# Side-chain chemistry at a minibinder interface with Atg8

The site considered here on autophagy-related protein 8 (Atg8) poses a mixed chemical problem. Nonpolar and aromatic side chains lie among charged ones, so a partner must cover greasy surface while accommodating groups that are costly to strip of water.

Target sequence: MRSQFKDDFSFEKRKTESQRIREKYPDRIPVICEKVDKSDIAAIDKKKYLVPSDLTVGQFVYVIRKRIKLSPEKAIFIFIDEILPPTAALMSTIYEEHKSEDGFLYITYSGENTFGTVFPF

Starting minibinder, 63 residues: GLSKIEQLKLFFRIFEFYEEQERILRAAGIEGERFQRVLRAKRAVEKVLDKKIREVFGKPENQ

Predicted structure:
């Protein structure tokens, strides 16, 4: 899975930064949030988020919607390791299960469900 | 007082309450003034929630 953040910063810089964040803000998790390349949804202007560990996935999706100013009628889908996480799951649980070796949790978003049911009838 | 994060969580809970009320009324086919009051309350809470999000995460247009 390609990440602009990984392309822009070396592993050592990313690891050092995630460690600094976890040390200074132990109740937050370091998250990188990026658009799926081919989606026509608006690109987010800030990629790095310090997310309170006890927010749910659904609550963080609400934050993403507001940052990209997505109209209420438009769908957004969040992917972690190419799966849709449960909306009721805690971000801390997702972090411990899916964090990258550099200590960041990588999330992509799309205006379409590219990994779920392709033809939901 | 509550910390910024505690306030954010509180307003998420209030917002989710009104979202659930909206779902219940919509499923029951209730669309009149009772439904409209729920929508107005949800919108009012959403404005506060948006402010709390900015306090915790920073403004969306600024880096």
């Amino acid at each position: 899975m390609r990440s602009q953040f990984k392309d822009d910063f070396s592993f050592e810089k990313r690891k050092t930064e995630s460690q600094r964040i976890r040390e200074k803000y132990p109740d937050r998790i370091p998250v990188i949030c990026e658009k799926v390349d081919k989606s026509d949804i608006a690109a987010i202007d800030k990629k790095k988020y310090l997310v309170p560990s006890d927010l749910t996935v659904g609550q963080f999706v609400y934050v993403i919607r507001k940052r990209i100013k997505l109209s209420p009628e438009k769908a957004i889908f969040i992917f972690i390791d190419e799966i849709l996480p449960p909306t009721a799951a805690l971000m801390s649980t997702i972090y411990e299960e899916h964090k990258s070796e550099d200590g960041f949790l990588y999330i992509t978003y799309s205006g379409e469900n590219t990994f779920g049911t392709v033809f939901p009838f | 007082g509550l910390s910024k994060i505690e306030q954010l969580k509180l307003f998420f809970r209030i917002f989710e309450f009104y979202e659930e009320q909206e779902r219940i009324l919509r499923a029951a086919g209730i669309e009149g003034e009772r439904f409209q009051r729920v929508l107005r309350a949800k919108r009012a809470v959403e404005k506060v929630l948006d402010k709390k999000i900015r306090e915790v995460f920073g403004k969306p247009e600024n880096q």

All structures and binding outcomes described here come from computation, and none from experiment. Each candidate mutates the binder and is compared with the running best, and its mutations carry forward only where stated.

## The second helix and the acidic rim

Candidate 1 changes leucine 49 to isoleucine, where the leucine rests against target Tyr62. Predicted binding goes down. Isoleucine still touches that ring, but binder Asp50 loses its hydrogen bond to it and binder Leu8 leaves target Leu55, while binder Glu61 gains a backbone hydrogen bond with target Asp45. Branching near the backbone may shift how the helix sits.

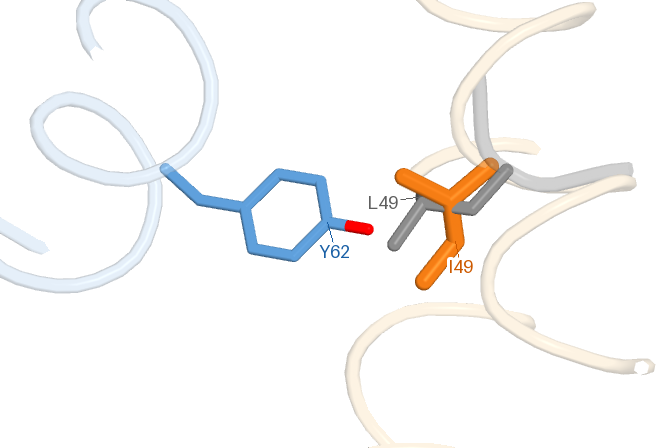
Leucine 49 to isoleucine beside target Tyr62, with the old side chain gray, the new one orange and target residues blue. These views use one predicted model apiece and draw its polar contacts as dashes; only those that persist from model to model count as bonds in the text.

Candidate 2 changes glycine 58 to aspartate at the end of the second helix, where glycine makes a backbone hydrogen bond with target Arg67. The model reports improved binding, and the mutation is kept. Aspartate forms a salt bridge with that arginine, a likely source of the gain. Binder Glu61 and Asn62 also settle against target Tyr25 and Leu50, respectively.

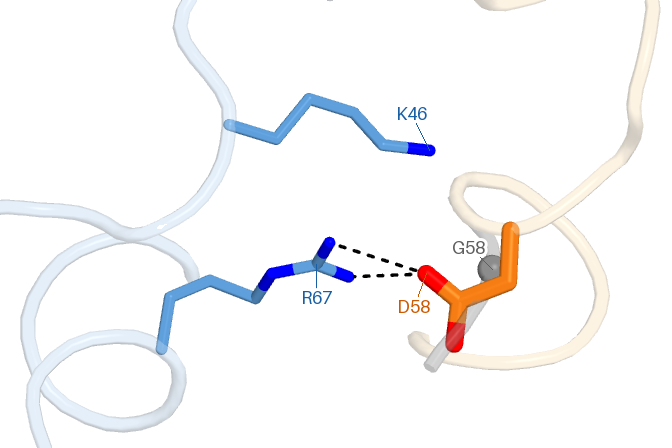
Glycine 58 to aspartate, with target Lys46 and Arg67.

Candidate 3 changes lysine 9 to leucine in the first helix, where lysine touches target Asp54 and forms a salt bridge with it. Relative to the running best, the predicted interaction is stronger, and the mutation carries forward. Leucine lies against target Asp54 and Leu55. The lysine's salt bridge may not have repaid the cost of immobilizing and partly desolvating a long, charged chain.

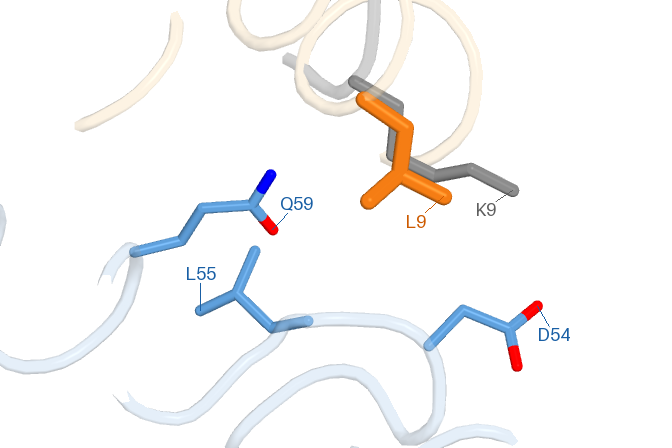
Lysine 9 to leucine, with target Asp54, Leu55 and Gln59.

## The target helix around Tyr62

Candidate 4 changes phenylalanine 35 to leucine and isoleucine 53 to valine. The phenylalanine has no stable target contact, whereas the isoleucine touches target Tyr62 and Val63. In a word, the prediction is better, and both mutations are kept. Binder Leu35 stays off the interface, Val53 touches only target Val63, and binder Glu46 loses its hydrogen bond to target Tyr62. These contacts do not explain the gain, and neither mutation can be credited alone.

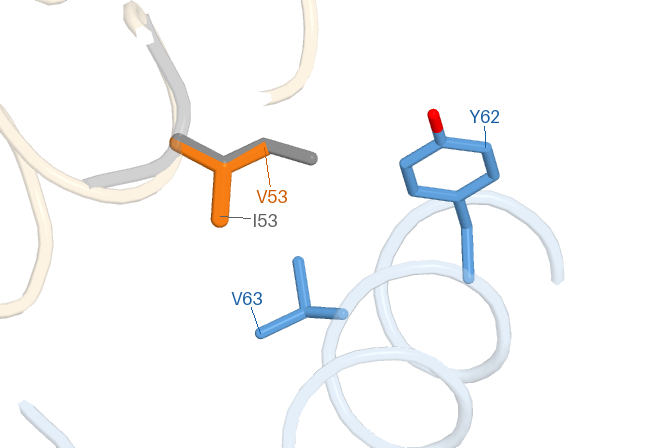
Isoleucine 53 to valine, with target Tyr62 and Val63.

Candidate 5 changes phenylalanine 12 to histidine, replacing a first-helix ring that spans target Leu55, Gln59 and Tyr62. Modelled binding is far worse than that of the running best. Histidine keeps the latter two contacts but loses target Leu55, although binder Glu16 gains packing against target Gln59 and binder Val53 against target Tyr62. A smaller, more polar ring probably covers this patch poorly.

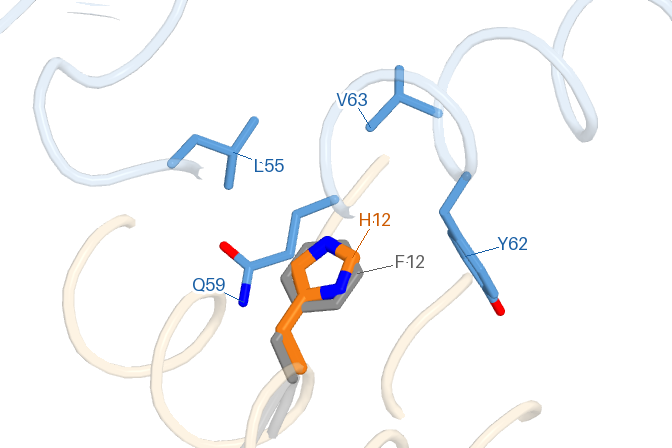
Phenylalanine 12 to histidine, with target Leu55, Gln59, Tyr62 and Val63.

Candidate 6 changes leucine 49 to phenylalanine, again at the contact with target Tyr62. The model suggests that affinity is much lower than before. The new ring touches the tyrosine, whose hydrogen bond passes from binder Asp50 to binder Glu46. Binder Ile5 leaves target Arg28, while binder Phe57 and Pro60 reach target Phe60 and Tyr25. Such widespread changes suggest that the added bulk displaces the binder.

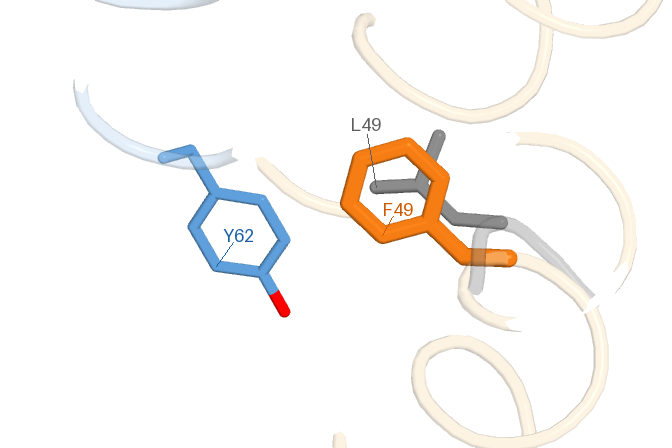
Leucine 49 to phenylalanine, with target Tyr62.

Candidate 7 changes aspartate 50 to tyrosine. This second-helix aspartate hydrogen bonds to target Tyr62 and lies against target Lys66 in a salt bridge. Computed binding goes down. The new side chain still leans on the lysine but makes neither polar interaction. Binder Glu46 now touches and hydrogen bonds to target Tyr62, apparently without making up for the missing carboxylate.

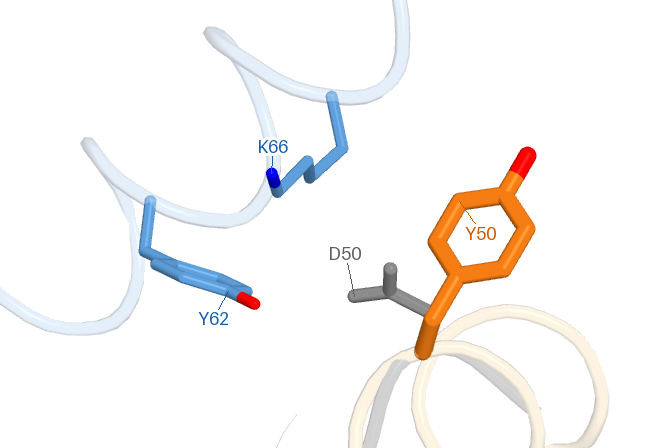
Aspartate 50 to tyrosine, with target Tyr62 and Lys66.

Candidate 8 changes phenylalanine 12 to glutamate, at the contact with target Leu55, Gln59 and Tyr62. The model reports severely impaired binding. The complex cannot be placed reliably, so new contacts are unknown. Burying a charge against this largely nonpolar patch would plausibly be costly.

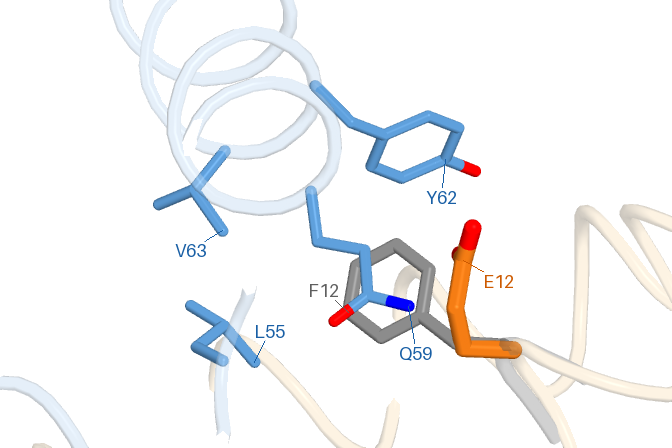
Phenylalanine 12 to glutamate, laid onto the earlier design's pose, with target Leu55, Gln59, Tyr62 and Val63.

## The binder's loops and adjoining helix

Candidate 9 changes glutamate 61 to histidine in the binder's tail, where glutamate rests on target Tyr25. The predicted interaction is neither stronger nor weaker, and glutamate stays. Histidine finds no lasting partner, suggesting that the tyrosine contact contributes little.

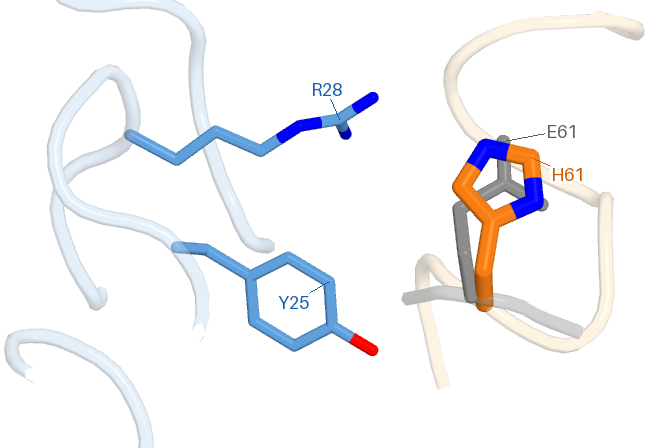
Glutamate 61 to histidine, with target Tyr25 and Arg28.

Candidate 10 changes asparagine 62 to tyrosine, also in the tail, where asparagine only grazes target Tyr25, Arg28 and Leu50. The predicted effect is neutral, and the mutation is not kept. The new ring packs against all three and hydrogen bonds to the arginine. The cost of ordering a flexible tail may cancel what these contacts offer.

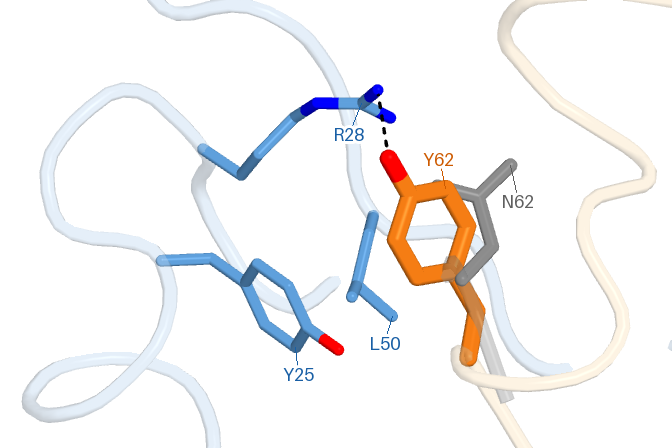
Asparagine 62 to tyrosine, with target Tyr25, Arg28 and Leu50.

Candidate 11 changes valine 53 to aspartate, at the second helix's contact with target Val63. Computed binding is far worse than that of the running best. Aspartate remains against that residue and forms a salt bridge with target Arg67. Binder Glu61 pairs with target Arg28, while binder Asp50 loses its hydrogen bond to target Tyr62. Pressing a carboxylate onto nonpolar surface probably costs more than the new ion pairs return.

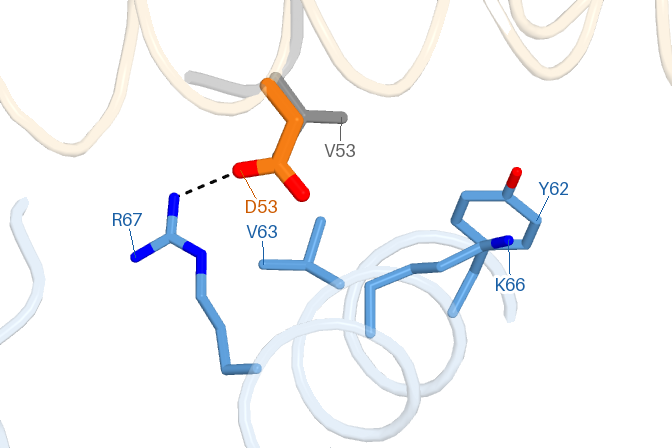
Valine 53 to aspartate, with target Tyr62, Val63, Lys66 and Arg67.

Candidate 12 changes glutamate 31 to lysine in the loop between the helices, where glutamate has no persistent target contact. The model suggests higher affinity than before, and the mutation is retained. Lysine also stays clear of the target, so contacts do not explain the result. An effect on the binder's own charge balance is possible.

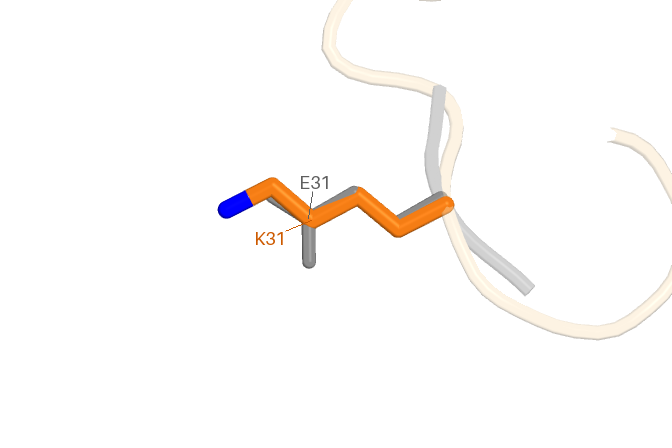
Glutamate 31 to lysine, with no target residue close enough to draw.

## The central patch and its margins

Candidate 13 changes phenylalanine 12 to asparagine, where the ring meets target Leu55, Gln59 and Tyr62. Predicted binding goes down sharply. No trustworthy arrangement of the complex emerges. Because asparagine is neutral, the result suggests that losing the large nonpolar ring is damaging even without an added charge.

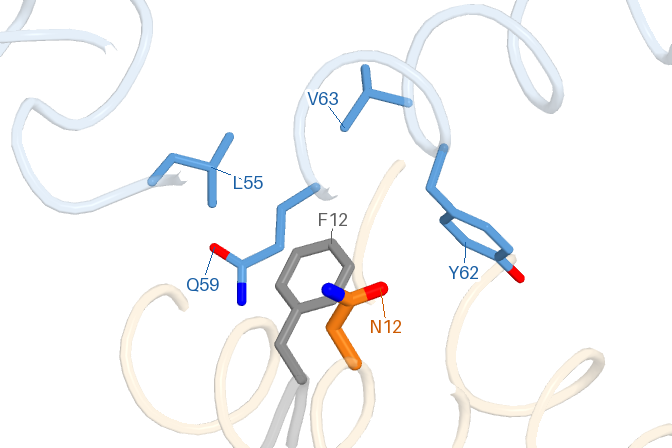
Phenylalanine 12 to asparagine, with target Leu55, Gln59, Tyr62 and Val63.

Candidate 14 changes glutamate 46 to glutamine in the second helix, where glutamate forms a salt bridge with target Lys66. The model reports essentially unaltered binding, and glutamate stays. Glutamine hydrogen bonds to target Tyr62 instead, so one polar interaction appears to substitute for another.

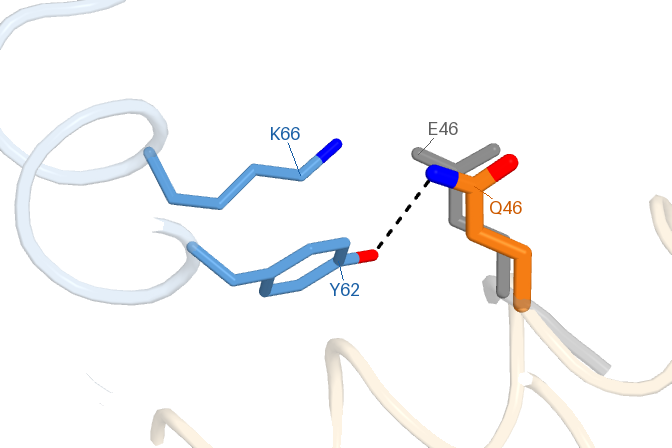
Glutamate 46 to glutamine, with target Tyr62 and Lys66.

Candidate 15 changes lysine 59 to glycine just beyond the second helix, where lysine has no regular partner on the target. The modelled interaction is stronger, and the mutation carries forward. Glycine makes no stable contact either, but binder Glu61 now lies against target Arg28 in a salt bridge. Binder Lys4 also approaches that arginine, a potentially repulsive pairing. Glycine's backbone freedom may let the tail turn toward the target.

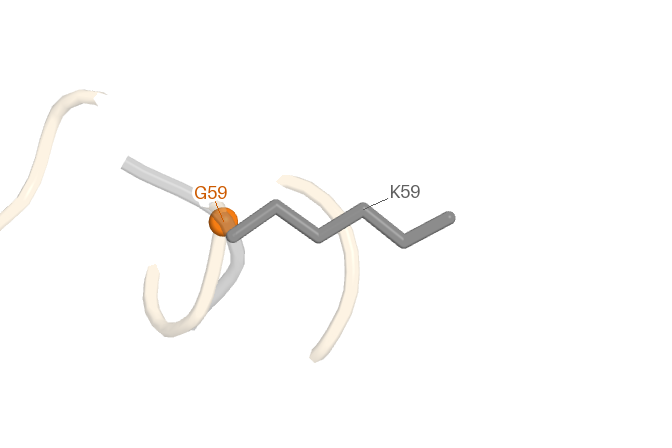
Lysine 59 to glycine, with no target residue near enough to show.

Candidate 16 changes leucine 9 to asparagine, where leucine touches target Asp54 and Leu55. In a word, the prediction is neutral, and leucine stays. Asparagine trades that packing for a hydrogen bond to the aspartate. The earlier gain here may therefore owe more to removing lysine than to adding nonpolar surface.

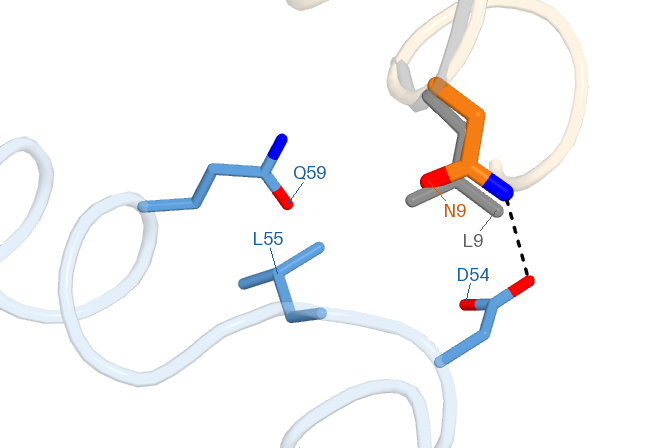
Leucine 9 to asparagine, with target Asp54, Leu55 and Gln59.

Candidate 17 changes phenylalanine 12 to serine, opposite the ring's partners, target Leu55, Gln59 and Tyr62. Predicted binding is worse than that of the running best. Serine reaches only the glutamine, again suggesting that lost nonpolar coverage matters. Binder Leu8 gains contact with target Leu55, which might soften the loss.

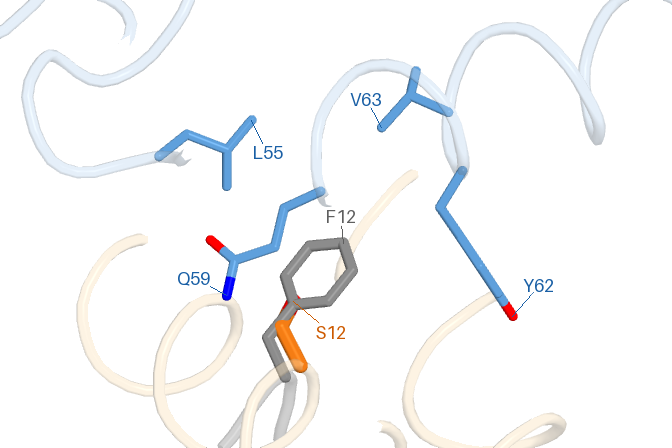
Phenylalanine 12 to serine, with target Leu55, Gln59, Tyr62 and Val63.

Candidate 18 changes phenylalanine 15 to isoleucine and aspartate 50 to alanine. The phenylalanine rests on target Tyr62, while the aspartate hydrogen bonds to that residue and pairs with target Lys66. The model suggests far lower affinity than before. Binder Ile15 loses touch with the target and Ala50 merely brushes the tyrosine, although binder Val53 now reaches it. Lost packing and lost polar bonds may both contribute, but their shares cannot be separated.

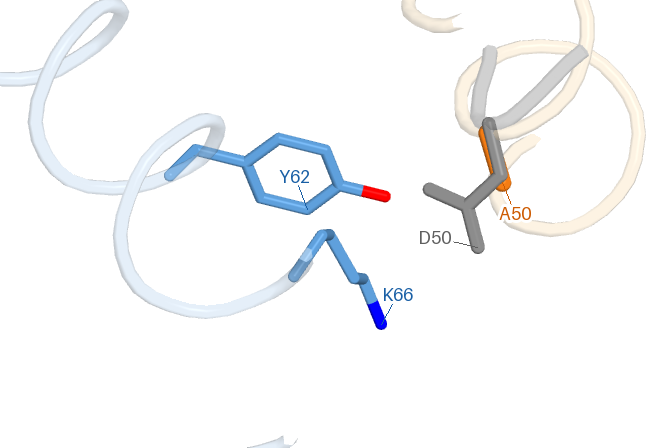
Aspartate 50 to alanine, with target Tyr62 and Lys66.

## The whole interface

The overall best is candidate 15, which has a confidently modelled interface and is predicted to bind far better than the start. It carries lysine 9 to leucine, glutamate 31 to lysine, phenylalanine 35 to leucine, isoleucine 53 to valine, glycine 58 to aspartate and lysine 59 to glycine.

Final sequence: GLSKIEQLLLFFRIFEFYEEQERILRAAGIKGERLQRVLRAKRAVEKVLDKKVREVFDGPENQ

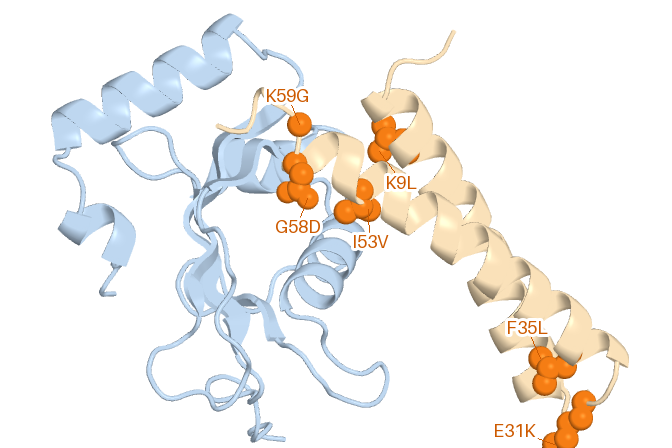
The final complex, with the target pale blue, the binder pale orange and side chains that differ from the start as orange spheres.

The predictions favor a closely fitted nonpolar center over target Leu55, Tyr62 and Val63. On the binder, this means phenylalanine at 12, leucine at 49 and an aliphatic residue such as valine at 53. Binder Ile5, Phe15, Val56 and Phe57 extend the packing, although none is varied alone.

Around that center, the predictions favor aspartates at binder positions 50 and 58, facing target Lys66 and Arg67, with the former also hydrogen bonded to target Tyr62. They prefer an uncharged residue at binder position 9, lysine at 31 and glycine at 59, while 46, 61 and 62 tolerate the alternatives tried. They argue against smaller or polar replacements at 12, extra bulk or branching near the backbone at 49, loss of the carboxylate at 50, and a carboxylate at 53, even when it gains a salt bridge.